# Designing a minibinder against Angiopoietin 1

The target is Angiopoietin 1 from Petromyzon marinus.

Target sequence: VSKEERVPFKSCADVHGAGLTKSGVYSVQLSNSSEPTQVWCDMETSGGGWTVIQHRSDGSLDFHRTWAEYKLGFGEPAGEHWLGNEQVHQLSSQQPHVLRVELGDWEGHHAFSLYERFSVASEKQHYRIFHKGYIGTAGRLSSIGQSGIGFSTKDVDNDNCVCKCSQFATGGWWFDACGPSNLNGMYYMSGKHTGKFNGVKWHYYSLRTTTMKIRPADFQPS

Starting binder sequence: RRRRRDRDRDSDFFERHRREPARNLLQFLLDFLEFIAEQMREDGRPVDPEEVRQLKANMLADYRELRKNPSEEAMEEMRRKYHRRLKELKKQQ

Structure prediction before any mutation:
């Protein structure tokens, strides 16, 4: 009987701590009162232990979703998905977390952004994003706007624009007005992605693949 | 010989693609203007077509300068400039 069969894992960092170092889908219990949920664990990047919260790869999944869908999550962990704002809130609010964003363009180049601190506030506080300590190769400055920006969806508007950023940008995100990033935008295939504001973007630059993943700030890889 | 270019591709992903961001910012601002103009028309307060044309011309002129020497700061400055102008347009019409 393996160690993981005896106690529920609370995150991919716990899965890693139990000696399970192969990337894949694992069952984790993200809060004391919730049912276990399936997540993708990245055990290869920077020593592993990453819980994936967002993934884009092929445009197979519609991301122009409602507040309720963004709250609860959608898609499958092994493919395109959004983990769910409530699950991200629960994980990121109970202890300090790091956010890593992996980006791939249509020419095969990669870049990343890393935030030494990351959290998402409660639903009552509009799932506001807080982040600190940006570093990485995907721009000199963070493409996610300042801390405190609320999450907006096609049916709930919490942005700082004279417009409705989510309806205009066709996705759920932390829109200011409306800003240079939207990893949950419409997926335009190669050759159709340029000049599309409502596409999958970071610093206004179109992407083929994206992954957002989080890990406890005190995680020890070895 | 592969020297600066190879190193720049591996470690300088975003810098390689700065021309696309300037074009995408322009497209955003043009789309934003059309959205505001449509909203005002639906509200029974259509924007003067000449004002729309002038705003588009100004955006294009600023884009041409931006693409010559783009930076994250210049991109944000242009976004803020036209967000203010569109906000003012909506309130004045």
């Amino acid at each position: 009987v393996s160690k993981e069969e005896r106690v529920p894992f609370k995150s991919c960092a716990d899965v890693h701590g139990a000696g399970l170092t192969k990337s894949g889908v694992y069952s984790v219990q993200l809060s004391n009162s919730s049912e276990p949920t399936q997540v993708w664990c990245d055990m290869e990047t920077s020593g592993g232990g990453w819980t994936v919260i967002q993934h884009r790869s092929d445009g197979s999944l519609d991301f122009h979703r409602t507040w309720a869908e963004y709250k609860l999550g959608f898609g499958e962990p092994a493919g395109e998905h959004w983990l769910g704002n409530e699950q991200v809130h629960q994980l990121s609010s109970q202890q300090p977390h790091v956010l890593r964003v992996e980006l791939g363009d249509w020419e095969g180049h990669h870049a990343f952004s890393l935030y030494e601190r990351f959290s998402v506030a409660s639903e009552k506080q509009h799932y506001r994003i807080f982040h600190k300590g940006y570093i990485g190769t995907a721009g000199r400055l963070s493409s996610i706007g300042q801390s405190g920006i609320g999450f907006s969806t096609k049916d709930v508007d919490n942005d700082n624009c004279v417009c409705k950023c989510s309806q205009f940008a066709t996705g759920g995100w932390w829109f200011d007005a409306c800003g240079p990033s939207n990893l949950n935008g419409m997926y335009y295939m190669s050759g159709k992605h340029t000049g599309k504001f409502n596409g999958v973007k970071w610093h206004y630059y179109s992407l083929r693949t994206t992954t957002m993943k989080i890990r406890p700030a005190d995680f020890q890889p070895s | 010989r592969r020297r600066r270019r190879d190193r720049d591709r591996d470690s300088d992903f975003f810098e390689r693609h700065r021309r696309e961001p300037a074009r995408n910012l322009l497209q955003f601002l043009l789309d934003f203007l059309e959205f505001i103009a449509e909203q005002m028309r639906e509200d029974g307060r259509p924007v003067d077509p000449e004002e729309v044309r002038q705003l588009k011309a100004n955006m294009l002129a600023d884009y041409r300068e931006l693409r010559k020497n783009p930076s994250e700061e210049a991109m944000e400055e242009m976004r803020r400039k036209y967000h203010r102008r569109l906000k003012e347009l909506k309130k004045q019409q």

All structures and binding outcomes described here are computed predictions, not measurements.

## Helix 1 along the target's aromatic surface

The first variant is S11N + F14Y + L25K, all in the binder's helix 1. Ser11 has no steady contact, Phe14 rests on the target's Ala138 and Gly139, and Leu25 lies against target Tyr204. Predicted binding is far weaker than for the starting design. Asn11 grazes His110, Tyr14 keeps only Gly139, and Lys25 still meets Tyr204. Putting a charge where leucine covered an aromatic ring may be costly, although any of the mutations could contribute.

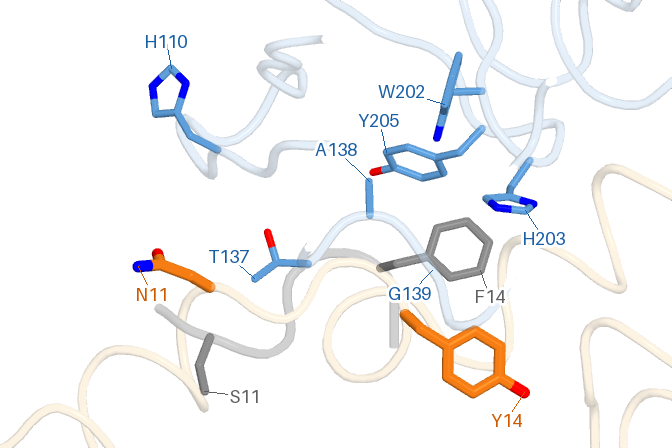
F14Y and S11N near target His110, Ala138 and Gly139, with old side chains gray, new ones orange and target residues blue. The close-ups each come from a single predicted structure, whose polar contacts are dashed; only those that persist from model to model count as bonds in the text.

In H17Q + F28Y + E73I, His17 starts out hydrogen-bonded to target Asp105 and Tyr205, Phe28 sits against Phe168, Cys178 and Phe197, and Glu73 of helix 3 forms a salt bridge with Arg140. This variant ranks much lower. The binder shifts, Gln17 makes neither hydrogen bond, and Ile73 only brushes Leu141. Tyr28 bonds to the backbone of Cys178 and Gly179, which apparently cannot offset the losses, plausibly including histidine's polar anchoring.

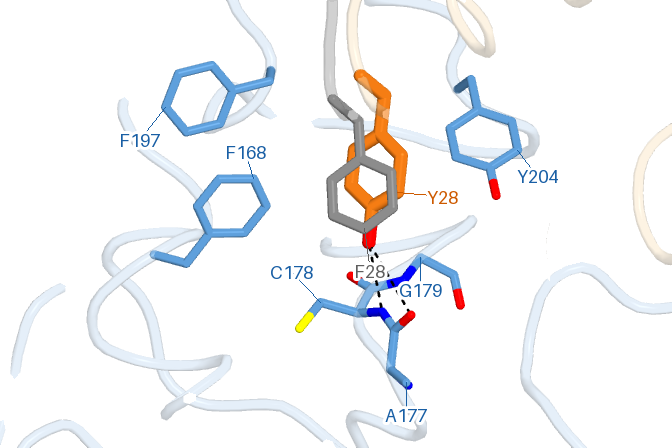
F28Y among target Phe168, Cys178, Gly179, Phe197 and Tyr204.

R16V + N24Q changes Arg16, at the fringe of target Glu107 and His109, and Asn24, which packs against Tyr204 and bonds to its backbone and that of Gly195. Predicted affinity is about the same, so the starting design stays. Val16 barely reaches His109, and Gln24 lies on Tyr204 and Tyr205 without the hydrogen bonds. Added target contacts from Phe13 and Phe28 in a shifted pose may compensate.

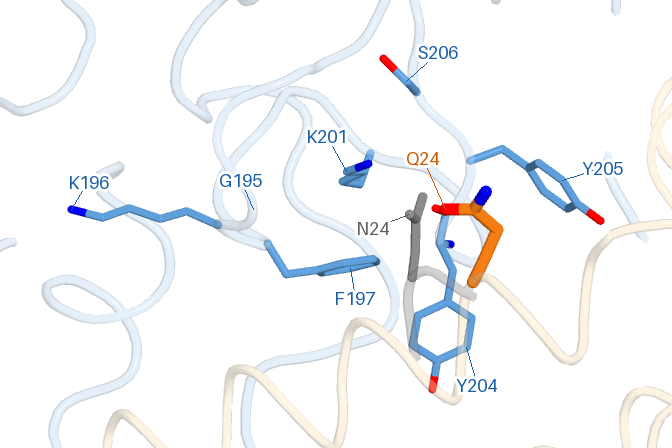
N24Q beside target Gly195, Tyr204 and Tyr205.

R9P + L25D alters Arg9, which has no steady partner, and again Leu25 on target Tyr204. The result is a far poorer predicted binder. Pro9 makes no steady contact and Asp25 stays on the ring, while the binder's Glu73 loses its salt bridge. A carboxylate is expensive to strip of water and suits an aromatic face badly, though proline could also disturb the helix.

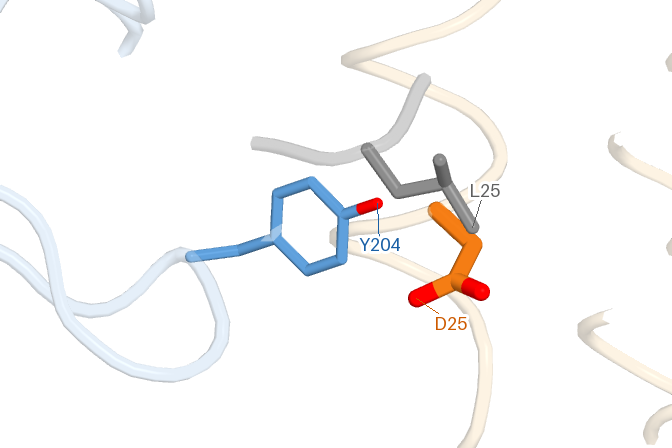
L25D against target Tyr204.

E20W + N24Y + F28L replaces Glu20, which lies on target Tyr205 and hydrogen-bonds to Ser206, along with Asn24 at Tyr204 and Phe28 at Phe168, Cys178 and Phe197. The combination is predicted to diminish binding greatly. Trp20 and Tyr24 rest on the target's tyrosines but make none of the former hydrogen bonds, and Leu28 reaches only Phe197. Extra aromatic bulk seems a poor trade for these polar links and the broader packing.

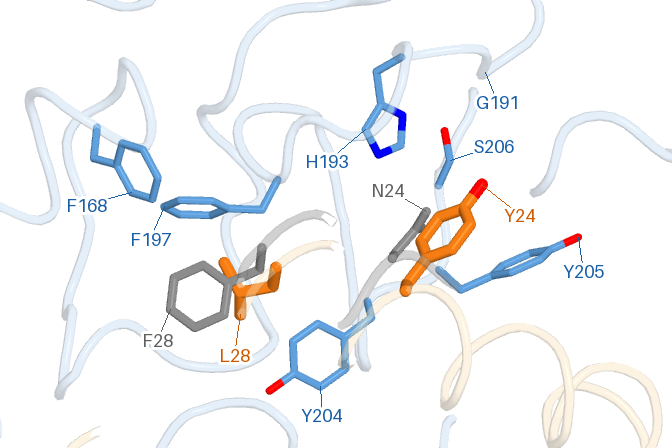
N24Y and F28L near target Phe168, Phe197 and Tyr204.

F14E + L25R returns to Phe14, on target Ala138 and Gly139, and Leu25, on Tyr204. It ranks far below the starting design. Glu14 gains a bond to the Arg140 backbone and Arg25 packs on Tyr204, but the pose shifts and the binder's Asn24 loses its bond to that tyrosine. Charges of either sign at position 25 have now accompanied large predicted losses, suggesting a nonpolar preference, though none is tested alone.

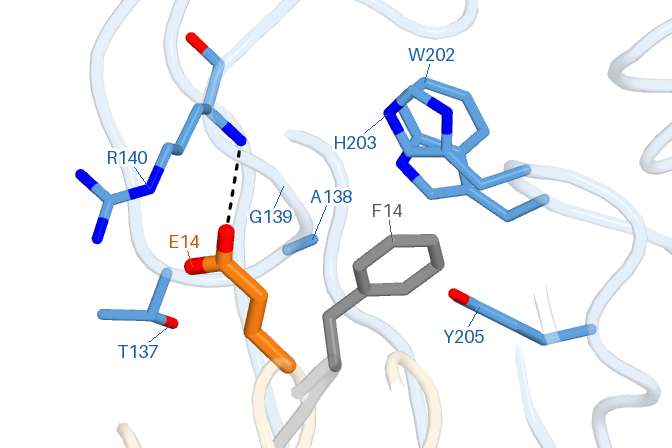
F14E beside target Ala138, Gly139 and Arg140.

## The two ends of the binding face

F35D + E73T + K90S involves Phe35, which covers target Cys163 and Phe168 farther along helix 1, and two helix 3 residues: Glu73, paired with Arg140, and Lys90, bonded to the Val162 backbone. Predicted affinity is much lower. The complex cannot be modelled with confidence, so the new contacts are unknown. Aspartate on a hydrophobic patch is a reasonable suspect, as is losing the lysine's bond.

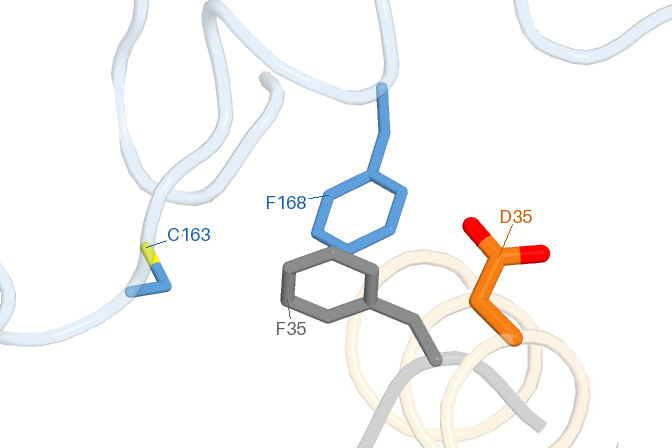
F35D with target Cys163 and Phe168.

At the opposite end, F13H + E73D changes Phe13, which spreads across target Asp105, His109, His110, Ala111 and Tyr205, and shortens Glu73 opposite Arg140. Predicted binding is again far weaker. The binder moves, His13 retains only His109, and Asp73 has no steady partner. The smaller, more polar ring probably fills this site less well.

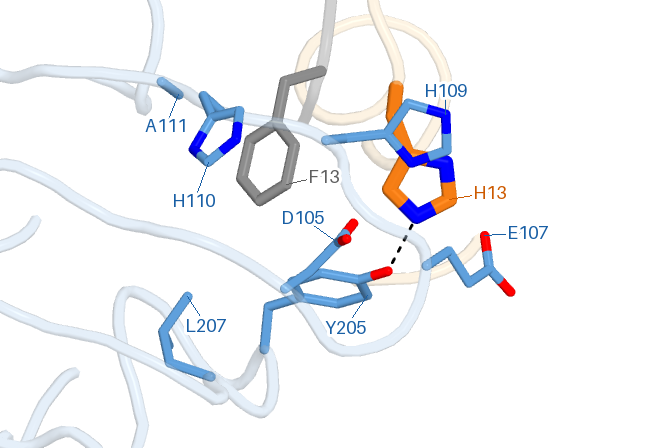
F13H near target Asp105, His109, Ala111 and Tyr205.

F13W + E20Q puts a larger ring at the same site and removes the charge from Glu20, the partner of target Tyr205 and Ser206. This variant ranks lower than the starting design. Trp13 meets Ala111, Ala138 and Tyr205 but leaves Asp105 and both histidines, while Gln20 loses the bonds to Ser206. Either an altered ring fit or the missing bonds could be responsible.

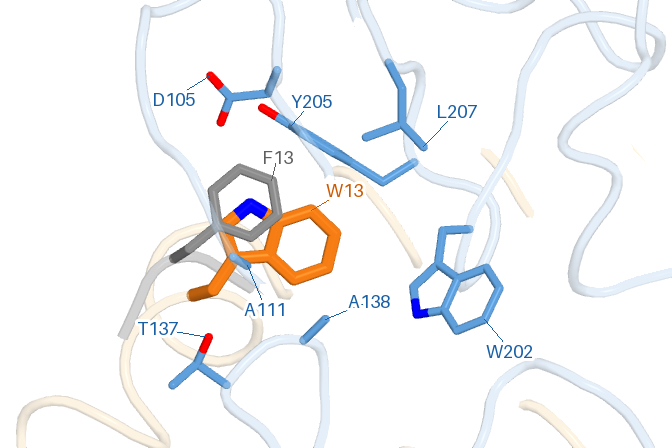
F13W among target Asp105, Ala111, Ala138 and Tyr205.

## Helices 1 and 3 across the target's loops

P21A + E73T changes Pro21, inside helix 1 against target Tyr204 and Tyr205, and Glu73, salt-bridged to Arg140. It is a better predicted binder and becomes the best design so far. Ala21 keeps Tyr204, Thr73 only skims Leu141, and the binder's Arg16 gains a hydrogen bond to His109. Alanine restores the backbone NH that proline lacks and may regularize the helix, although the mutations are not separated. The salt bridge appears dispensable, which points to the other mutations in F35D + E73T + K90S as the likelier trouble.

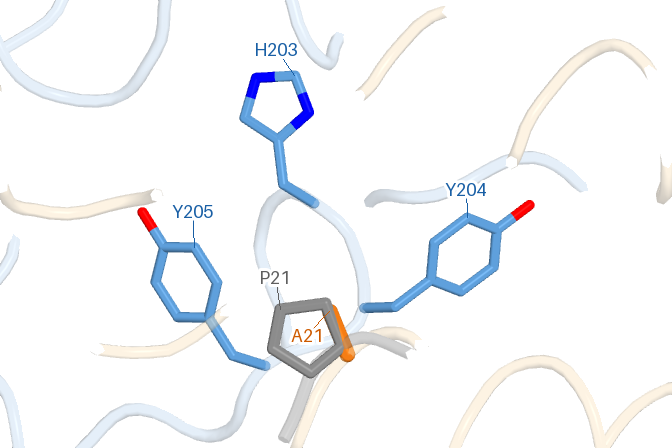
P21A beside target His203, Tyr204 and Tyr205.

On this new background comes F13H + K87G. Phe13 now also reaches target Leu103, Ala138 and Leu207, while Lys87 in helix 3 rests on Val162. The pair is predicted to diminish binding relative to the best design so far. The pose shifts, His13 again holds only His109, and Gly87 scarcely meets Val162. Both mutations give up packing with little in return, and glycine may also loosen the helix.

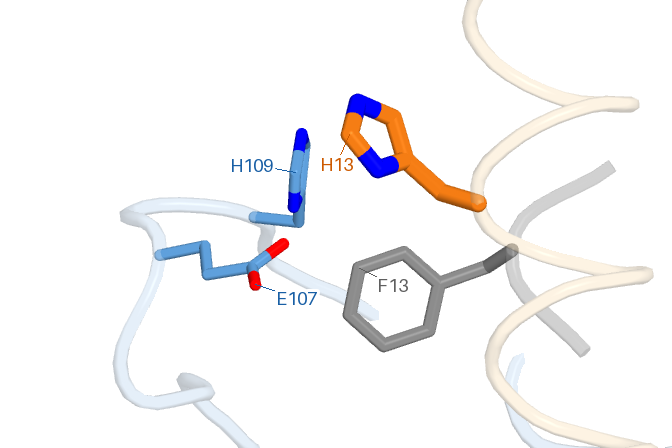
F13H near target Glu107 and His109, with the old binder laid onto the new pose.

D10N + F13H + R79H combines that same change at the broadly packed Phe13 with mutations of Asp10, which lacks a steady contact, and Arg79. This helix 3 arginine pairs with target Asp176, packs on Ala177 and Gly179, and bonds to the Ala177 backbone. The ranking is essentially unchanged, and the mutations are not kept. His13 now meets Thr137, Asn10 bonds to the backbone of Gly136 and Arg140, and His79 bonds to Ala177 and Tyr204. Binder Ser11 adds backbone bonds to Gly136 and Gly139. This new network may make up for the lost phenylalanine packing.

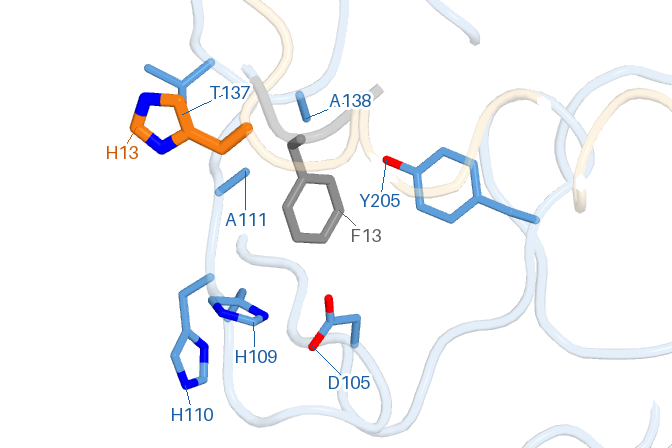
F13H near target His109, Thr137, Ala138 and Tyr205.

R7E + F32M + M75L changes Arg7, which has no steady contact, Phe32, on target Cys161, Val162, Cys163 and Phe168, and Met75 of helix 3, on Tyr204. Predicted affinity is higher, and this becomes the best design so far, with P21A + E73T retained. Glu7 stays free, Met32 keeps all of phenylalanine's partners except Val162, and Leu75 holds Tyr204. Nearby, binder Gln27 gains a bond to the Gly195 backbone and Glu34 a salt bridge to Lys196. Flexible methionine may let helix 1 settle more closely, but no single mutation can take the credit.

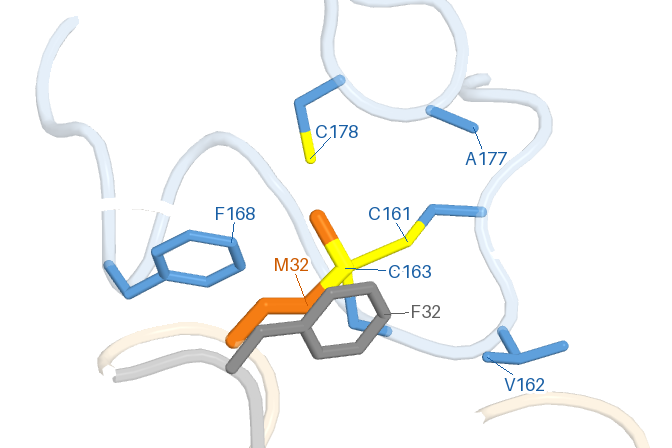
F32M against target Cys161, Val162, Cys163 and Phe168.

## The patch around target Phe168 and Phe197

F28M + E72L alters Phe28, now against target Phe168, Ala169, Cys178 and Phe197, and Glu72 of helix 3. The glutamate packs on Gly139, Arg140, Leu141 and His203 and bonds to the backbone of Arg140 and Leu141. Predicted binding is comparable to that of the best design so far, which stands. Met28 trades Phe168 and Ala169 for Tyr204, and Leu72 keeps most of the packing without the bonds. Binder Asp10 picks up a bond to the Arg140 backbone, perhaps balancing the loss.

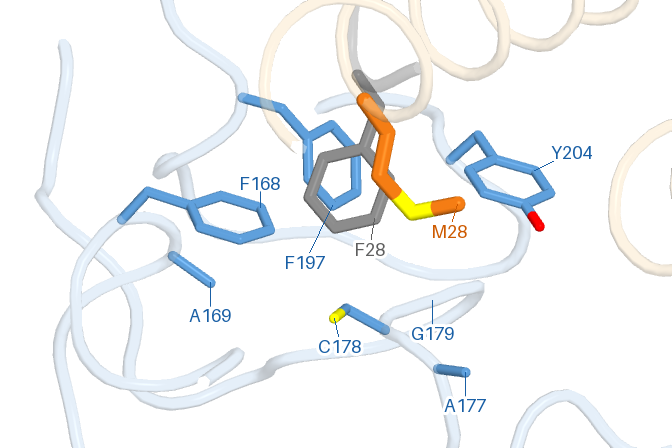
F28M among target Phe168, Cys178, Phe197 and Tyr204.

S11N + F28M pairs the same replacement of Phe28 with a change at Ser11, which grazes target Thr137. It ranks about level and is not carried forward. Asn11 remains peripheral, and Met28 touches Phe197 and Tyr204. Methionine seems an adequate hydrophobic substitute here. Asparagine at position 11 also looks harmless, making it an unlikely cause of the first variant's loss.

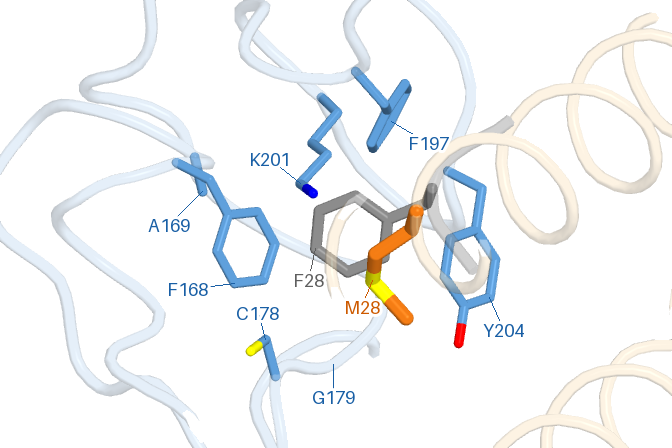
F28M beside target Phe168, Phe197 and Tyr204.

S11E + F28Y + H83L changes Ser11 near target Thr137, Phe28 on its hydrophobic patch, and His83 of helix 3, which packs on Cys161 and Ala177 and bonds to the Val162 backbone. Predicted affinity hardly moves, so these mutations are not adopted. Glu11 has no steady contact, Leu83 keeps only Ala177, and Tyr28 covers Phe168, Cys178, Phe197 and Tyr204. Tyrosine can evidently fit here, so the earlier loss with H17Q + F28Y + E73I may owe more to its companions.

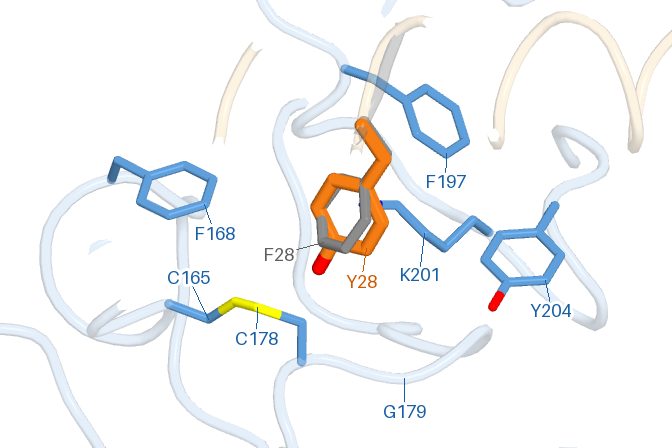
F28Y among target Phe168, Cys178, Phe197 and Tyr204.

## What the target asks of a binder

The best design overall carries R7E + P21A + F32M + E73T + M75L. It ranks higher than the starting design, and its interface is predicted with confidence.

Final binder sequence: RRRRRDEDRDSDFFERHRREAARNLLQFLLDMLEFIAEQMREDGRPVDPEEVRQLKANMLADYRELRKNPSETALEEMRRKYHRRLKELKKQQ

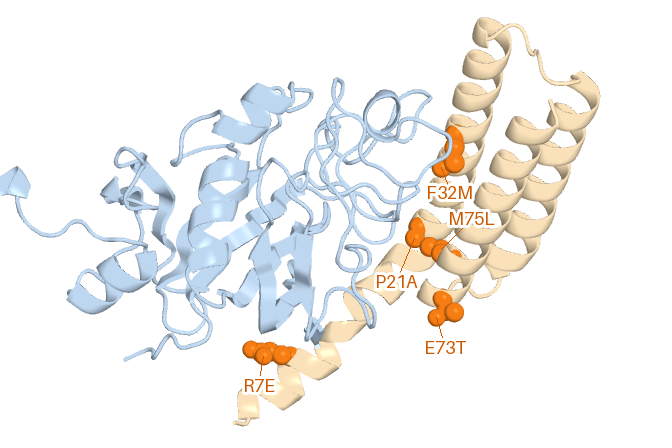
The whole final complex, with the target pale blue, the binder pale orange and side chains that differ from the start as orange spheres.

The predictions favor a long helix 1 with hydrophobic anchors. Binder Phe13 fills the site around target His109, Ala111 and Tyr205, with Phe14 alongside. Ala21 and Leu25, joined by Leu75 from helix 3, cover target Tyr204. Phe28, Met32 and Phe35 spread over the patch formed by target Cys161, Cys163, Phe168, Cys178 and Phe197, and position 28 also accepts methionine or tyrosine.

The favored polar residues have specific target partners: His17 with Asp105, Glu20 with Ser206, Glu34 with Lys196, and Arg79, His83 and Lys90 with the backbone of Ala177 or Val162. Position 11 is permissive, and position 73 needs no salt bridge.

The predictions argue against charges at binder positions 25 and 35, proline at 21, losing the hydrogen bonds at 17 and 20, and replacing Phe13 without compensating contacts. Because every variant combines mutations, each of these preferences remains an inference.